Designing a minibinder against a bacterial TIGR02647 family protein

A methionine sits at the very tip of the target chain, offering both a flexible, greasy side chain and an exposed backbone for hydrogen bonds. It lies on a short loop beside a largely hydrophobic patch of helices. The target is a bacterial TIGR02647 family protein, and the binder is a three-helix miniprotein of 73 residues.

Target sequence: MAFTPELIDELELLALFNLNNTQEGLKVHHTADGKAVAAARRLHDKGLIDQPDGGYLTSLGLDAAEQAQGLLTILKG

Starting binder: SLEEEMRDIKVKYTAAANIHSILEGKAERREEIFREYMKEYAAMSLEELKAWVKWLWETADYVLGKTDKNQNN

Backbone model:
């Protein structure tokens, strides 16, 4: 099982959401890193965030962000 | 002990398979993709699993090193 560069970029964005306050949301400005802009678009296309440039996690997006941040916590141990 | 190490590896692989299947799969294919990863896990030797865990740890370290806590902008 390998994480592609694209999936790693998506994982990075999911790690940025504040799971203790899901109403904060996230915004990726169109002049930001092109990888971050593209990853946000892919997360939106997958139904994980509610705007193409971030916004709030959907129900599936919250599950994904919890799994991503949980994995990173487990790995850092 | 070896048994504790194997259990720890399985926890990490399972968590990674979960998030990978969500990121790679369409909703109707998530379970199928996850099952394929767990099948791959069952076919891996201990040496292969240790190498994979090391690679995953390095990937997580990279991601956390790049992650900025100032993200509400």
């Amino acid at each position: 099982m390998a994480f592609t560069p694209e999936l790693i970029d998506e994982l990075e964005l999911l790690a940025l959401f504040n799971l203790n306050n899901t109403q904060e949301g996230l915004k990726v400005h169109h002049t930001a890193d092109g990888k971050a802009v593209a990853a946000a678009r892919r997360l939106h296309d997958k139904g994980l965030i509610d705007q193409p440039d971030g916004g709030y996690l959907t129900s599936l997006g919250l599950d994904a962000a919890e799994q991503a941040q949980g994995l990173l916590t487990i790995l850092k141990g | 002990s070896l048994e504790e190490e194997m259990r720890d590896i399985k926890v990490k692989y399972t968590a990674a398979a979960n998030i990978h299947s969500i990121l790679e799969g369409k909703a109707e294919r998530r379970e199928e993709i996850f099952r394929e990863y767990m099948k791959e896990y069952a076919a891996m030797s201990l040496e292969e699993l240790k190498a994979w865990v090391k690679w995953l740890w390095e990937t997580a370290d990279y991601v956390l090193g790049k992650t900025d806590k100032n993200q509400n902008n």

Every complex described here is a computed model, and every outcome is a prediction rather than a measurement.

At the start, binder helix 1 lies across the target's M1, F3, A64 and L71, helix 2 reaches M1 and D63, and helix 3 runs from the target's opening loop past I8, E12, L72 and L75. Each round changes the baseline, the best design so far.

Round 1 combines K12->Y and H20->L in helix 1 with T67->K in helix 3, and the result is predicted to bind better. Y12 keeps the lysine's contacts with target I74 and L75 and adds L71. L20 stays against target M1 and F3 but gives up L7 and a hydrogen bond to the A2 backbone. K67 still touches target L16 and now bonds to the backbone of A15. No single change can take the credit, and all three enter the baseline.

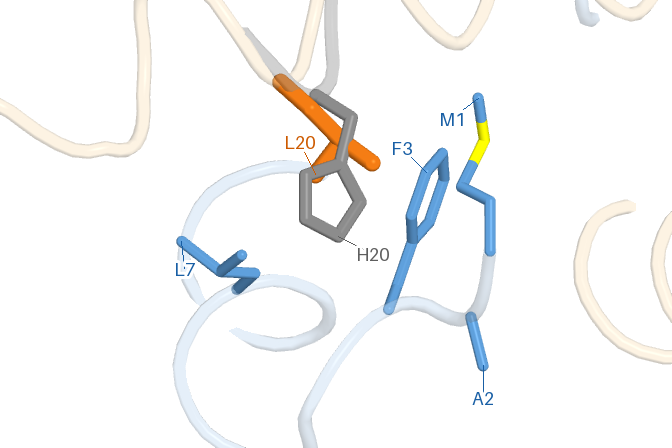
H20->L beside target M1, A2, F3 and L7, with the old side chain gray, the new one orange and the target's residues blue. Dashes in these pictures mark polar contacts in a single prediction; the text follows the consensus of the predictions, so the two can differ.

Round 2 tries A16->F in helix 1, which is predicted to bind worse. The alanine rests against target M1 and F3. The ring adds A2, but binder Y13 and L20 both lose touch with M1, suggesting that bulk here crowds out the neighbors. The alanine stays.

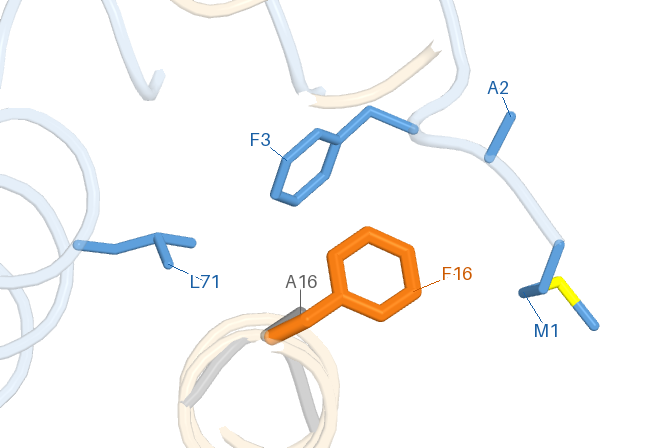
A16->F with target M1, A2, F3 and L71.

With L56->F and Y62->F in helix 3, round 3 is also predicted to bind worse. F56 retains target L71 and L75 and adds F3, while F62 leaves the tyrosine's place on target I8 and only grazes E12. Either the added bulk or the lost packing could be responsible, and neither change is kept.

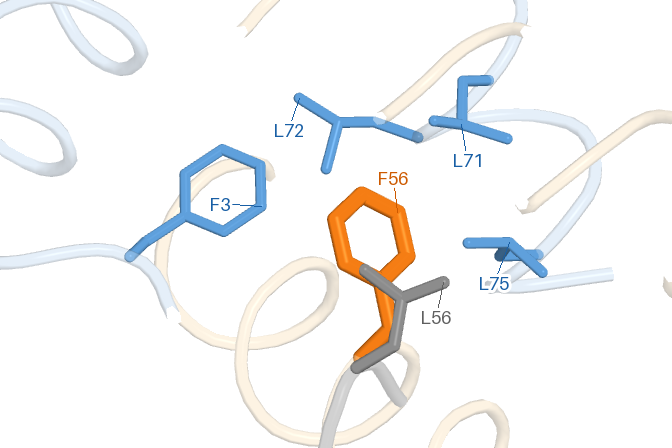
L56->F among target F3, L71, L72 and L75.

Round 4 makes Y13->D in helix 1, and predicted binding is far worse. The tyrosine lies against target M1, whereas the aspartate variant cannot be placed reliably on the target. A short, charged side chain is probably a poor substitute for a ring beside methionine, though there are no new contacts to confirm this. Y13 remains.

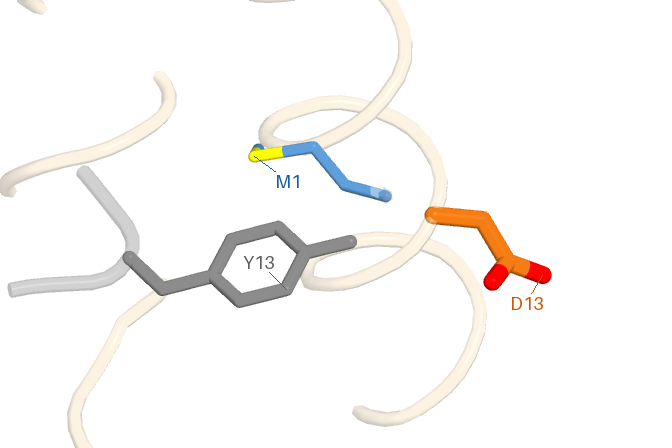
Y13->D near target M1, with the variant laid onto the baseline's pose.

Round 5 changes two helix 3 tryptophans, W52->Q and W55->L, and is predicted to bind about as well as the baseline. Q52 preserves the hydrogen bond to the target's M1 backbone without the packing, and L55 lets go of target A2 and F3. Binder L56 and T59 pick up F3, which may offset the losses. The baseline stands.

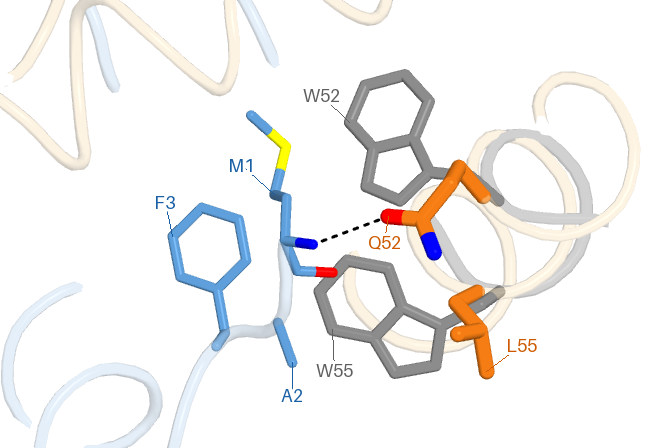
W52->Q and W55->L beside target M1, A2 and F3.

In round 6, R30->Y in helix 2 gives a design predicted to bind worse. Arginine forms a salt bridge with target D63, while tyrosine merely brushes Q67. Losing the charge pair is the likely cost, so R30 stays.

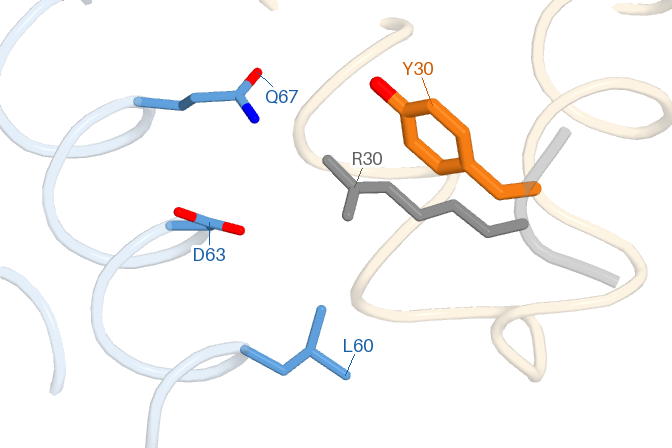
R30->Y with target L60, D63 and Q67.

Round 7 pairs R30->V with L64->F in helix 3, and the variant is predicted to bind far worse. No dependable arrangement of the complex emerges. Valine cannot make the salt bridge to target D63, and phenylalanine may fit poorly where leucine meets target L72 and K76. Their effects cannot be separated, and both are dropped.

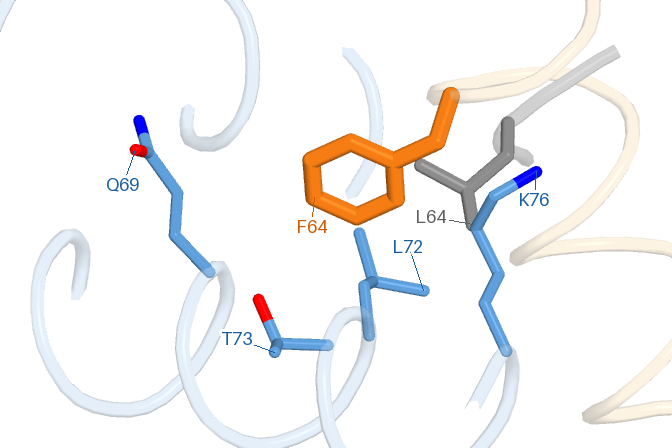
L64->F near target Q69, L72, T73 and K76.

W52->Y and W55->E, in round 8, leave predicted binding about the same. Y52 rests on target M1 without the backbone hydrogen bond, and E55 has no lasting contact in place of the tryptophan's with A2 and F3. Binder L56 again picks up F3. Neither tryptophan seems essential, but the baseline is unchanged.

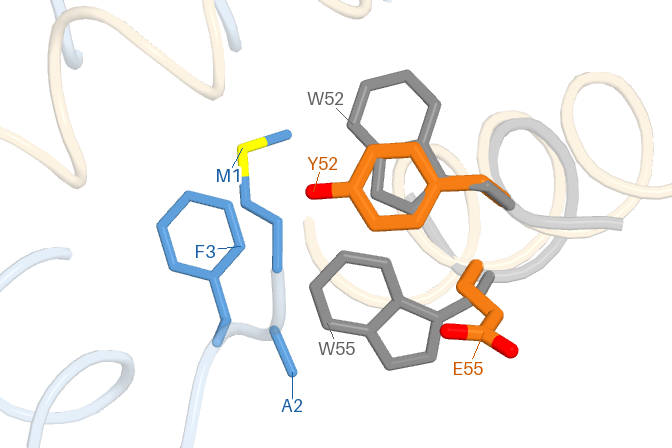
W52->Y and W55->E beside target M1, A2 and F3.

Round 9 brings E40->Y in helix 2 together with T59->L and K66->R in helix 3, with little difference in predicted binding. Y40 loses the glutamate's hold on target M1. L59 adds target F3 to I8, and R66, still against target E12, forms salt bridges with it and D33. Gains and losses may cancel, and none of the changes is carried forward.

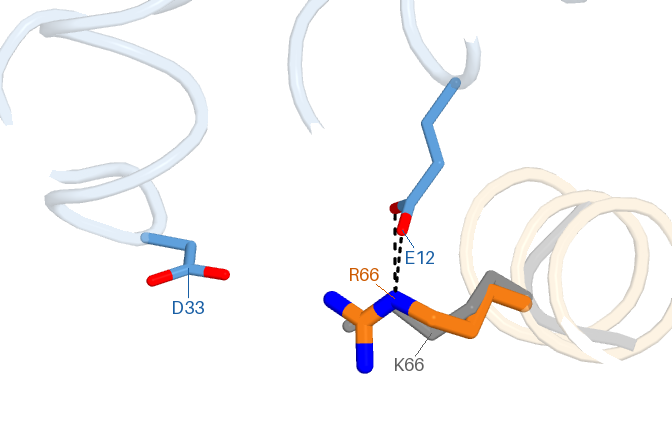
K66->R with target E12 and D33.

Round 10 applies Y12->K and W55->E, and this design is predicted to bind better. The restored lysine keeps target I74 and L75, presumably through its long hydrocarbon stem, but loses L71. E55 touches target M1 instead of A2 and F3. Elsewhere, binder L20 and Y37 gain target A2 and binder K26 meets K46, while binder Y13 and A16 lose contacts with the opening loop. This reshuffling offers no clear explanation. Both changes join the baseline.

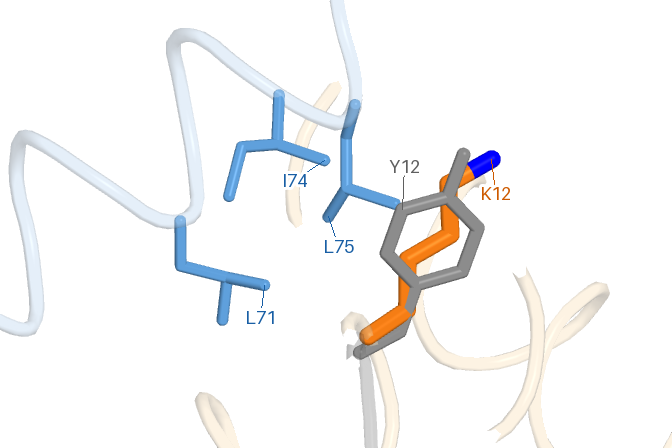
Y12->K beside target L71, I74 and L75.

Round 11 tests W52->Y alone, and it is predicted to bind about equally well. The tryptophan now only skims target M1 and A2, while tyrosine settles on M1 and bonds to its backbone. Binder Y13, A17 and L20 also gain M1, but Y37, E55 and L56 lose contacts. A closer local fit need not improve the whole, and W52 stays in the baseline.

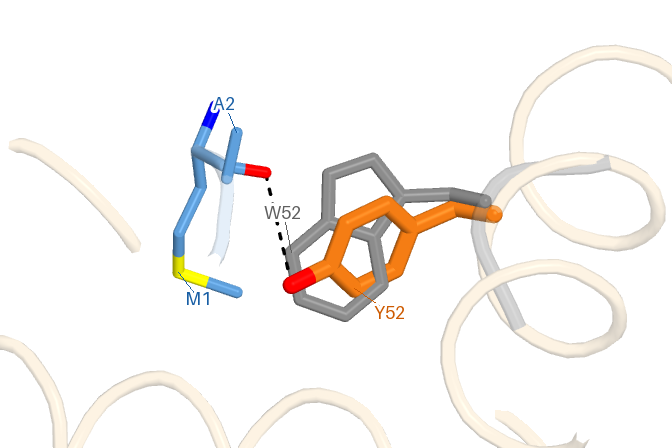
W52->Y with target M1 and A2.

For round 12, I22->M in helix 1 and E55->Y yield a variant predicted to bind far worse. Isoleucine nestles among target L48, L60, D63 and A64; methionine abandons both leucines and reaches Q67. Y55 trades target M1 for A2 and F3, bonding to the F3 backbone. Losing the branched side chain's fit is a plausible cause, but the tyrosine may contribute. Both are set aside.

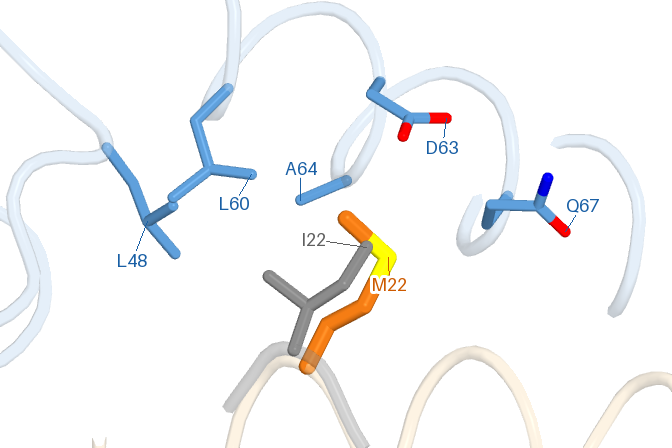
I22->M among target L48, L60, D63, A64 and Q67.

Round 13 makes W57->E in helix 3, and the design is predicted to bind better. Tryptophan leans on target L75 and bonds to its backbone, whereas glutamate hardly reaches it, so the contacts do not explain the gain. Perhaps a polar, helix-friendly residue suits this position better than a large ring. E57 enters the baseline.

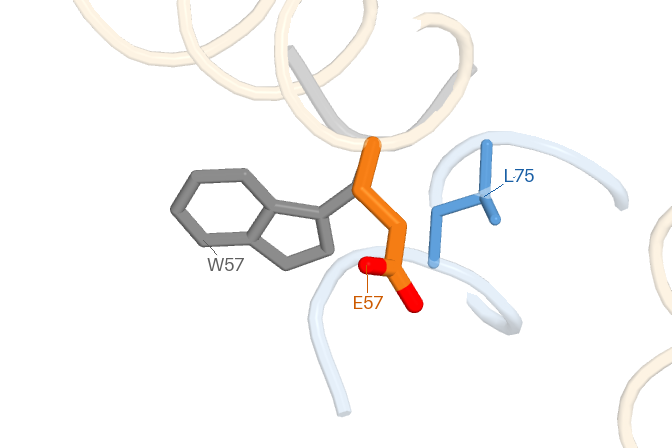
W57->E next to target L75.

Round 14 combines K12->E and L64->W, and predicted binding becomes far worse. In the baseline these positions cover target I74 and L75, and L72 and K76, respectively; the variant has no trustworthy placement. As in round 7, a ring at binder position 64 may be too bulky, but the charge reversal could matter just as much. Neither is kept.

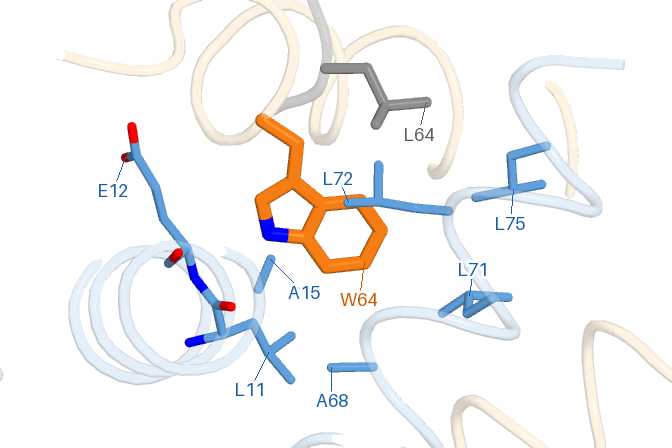
L64->W with target residues including L11, A68, L71, L72 and L75.

In round 15, L20->F and L23->M in helix 1 come with E57->Q, and together they are predicted to bind far worse. F20 keeps target F3 and swaps A2 for L7. M23 retains target L7 and its own backbone's hydrogen bond to K46, while extending to E10, L11 and L14. Q57 regains packing and a backbone bond at target L75. The longer contact list does not account for the outcome, though larger side chains might strain the fit. The baseline holds.

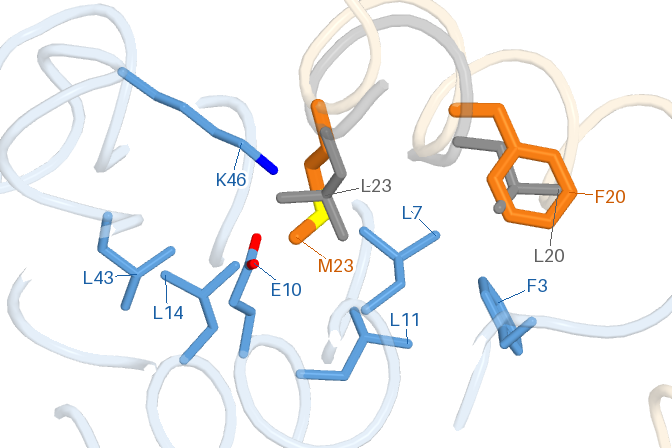
L23->M and L20->F with target residues including F3, L7, L11, L14 and K46.

Round 16 introduces L20->F, E24->K and L64->K, another set predicted to bind far worse. The binder shifts on the target. F20 loses the leucine's contacts with target A2 and F3, and K24, at the end of helix 1, loses a faint touch on A2 and L7. K64 meets target L16 instead of L72 and K76. A positive charge may be unwelcome beside that leucine and lysine, but no change is isolated, and all are discarded.

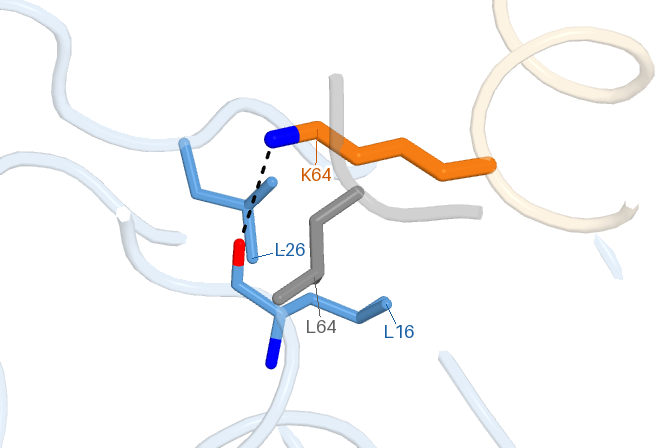
L64->K near target L16 and L26, with the old binder laid onto the new pose.

Round 17 pairs K26->G, in the loop after helix 1, with W52->Y, and the result is predicted to bind better. K26 has no stable partner in this baseline, and glycine lightly touches target L60. Y52 replaces the tryptophan's glancing contact with packing and a backbone bond at target M1, which binder Y13, A17 and L20 also gain. Since W52->Y alone makes little difference on the round 11 baseline, glycine may help by easing the turn, alone or together with the tyrosine. Both are kept.

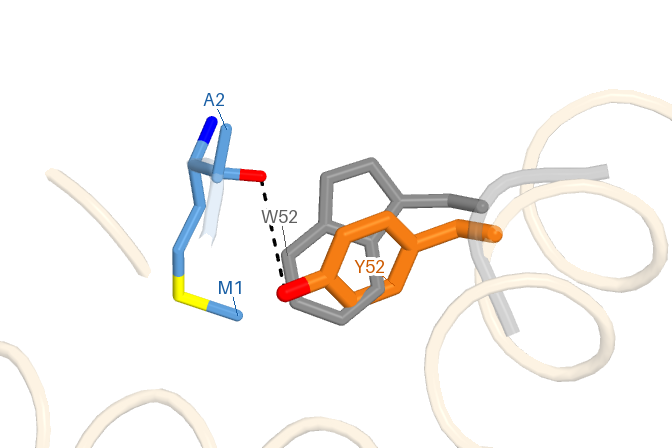
W52->Y beside target M1 and A2.

The round 17 design is the best overall, with a confidently modeled interface, and is predicted to bind far better than the start. It carries H20->L, K26->G, W52->Y, W55->E, W57->E and T67->K.

Final binder: SLEEEMRDIKVKYTAAANILSILEGGAERREEIFREYMKEYAAMSLEELKAYVKELEETADYVLGKKDKNQNN

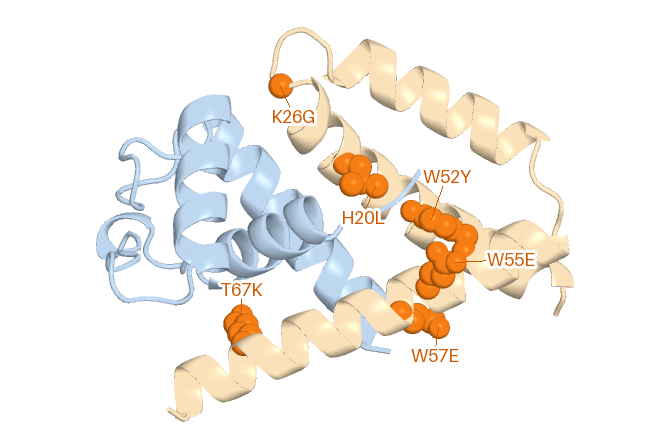
The whole final complex, with the target pale blue, the binder pale orange and side chains that differ from the start as orange spheres.

The predictions favor a binder that surrounds the target's M1 and F3 with well-sized hydrophobic groups. Binder Y13, L20, Y37 and Y52 gather around the methionine, E40 and Y52 bond to its backbone, and a small alanine at 16 appears to leave them room. Along the target's helices, the binder's branched I19, I22, L23, L56, V63 and L64 supply much of the packing, joined by Y62 and the stem of K12. Positive side chains complete the interface: R30 pairs with target D63, K66 pairs with target E12, and K67 bonds to the target's A15 backbone. Glutamate is favored over tryptophan at binder position 57 and accepted at 55, while 52 tolerates several side chains.

The clearest things to avoid, each tested alone, are aspartate at binder position 13, a bulky ring at 16 and loss of the arginine at 30. The predictions also disfavor every design that replaces I22, L23, L56, Y62 or L64, or puts phenylalanine at 20, although those changes always come with others. Across the series, a good fit seems to count for more than extra contacts from larger side chains.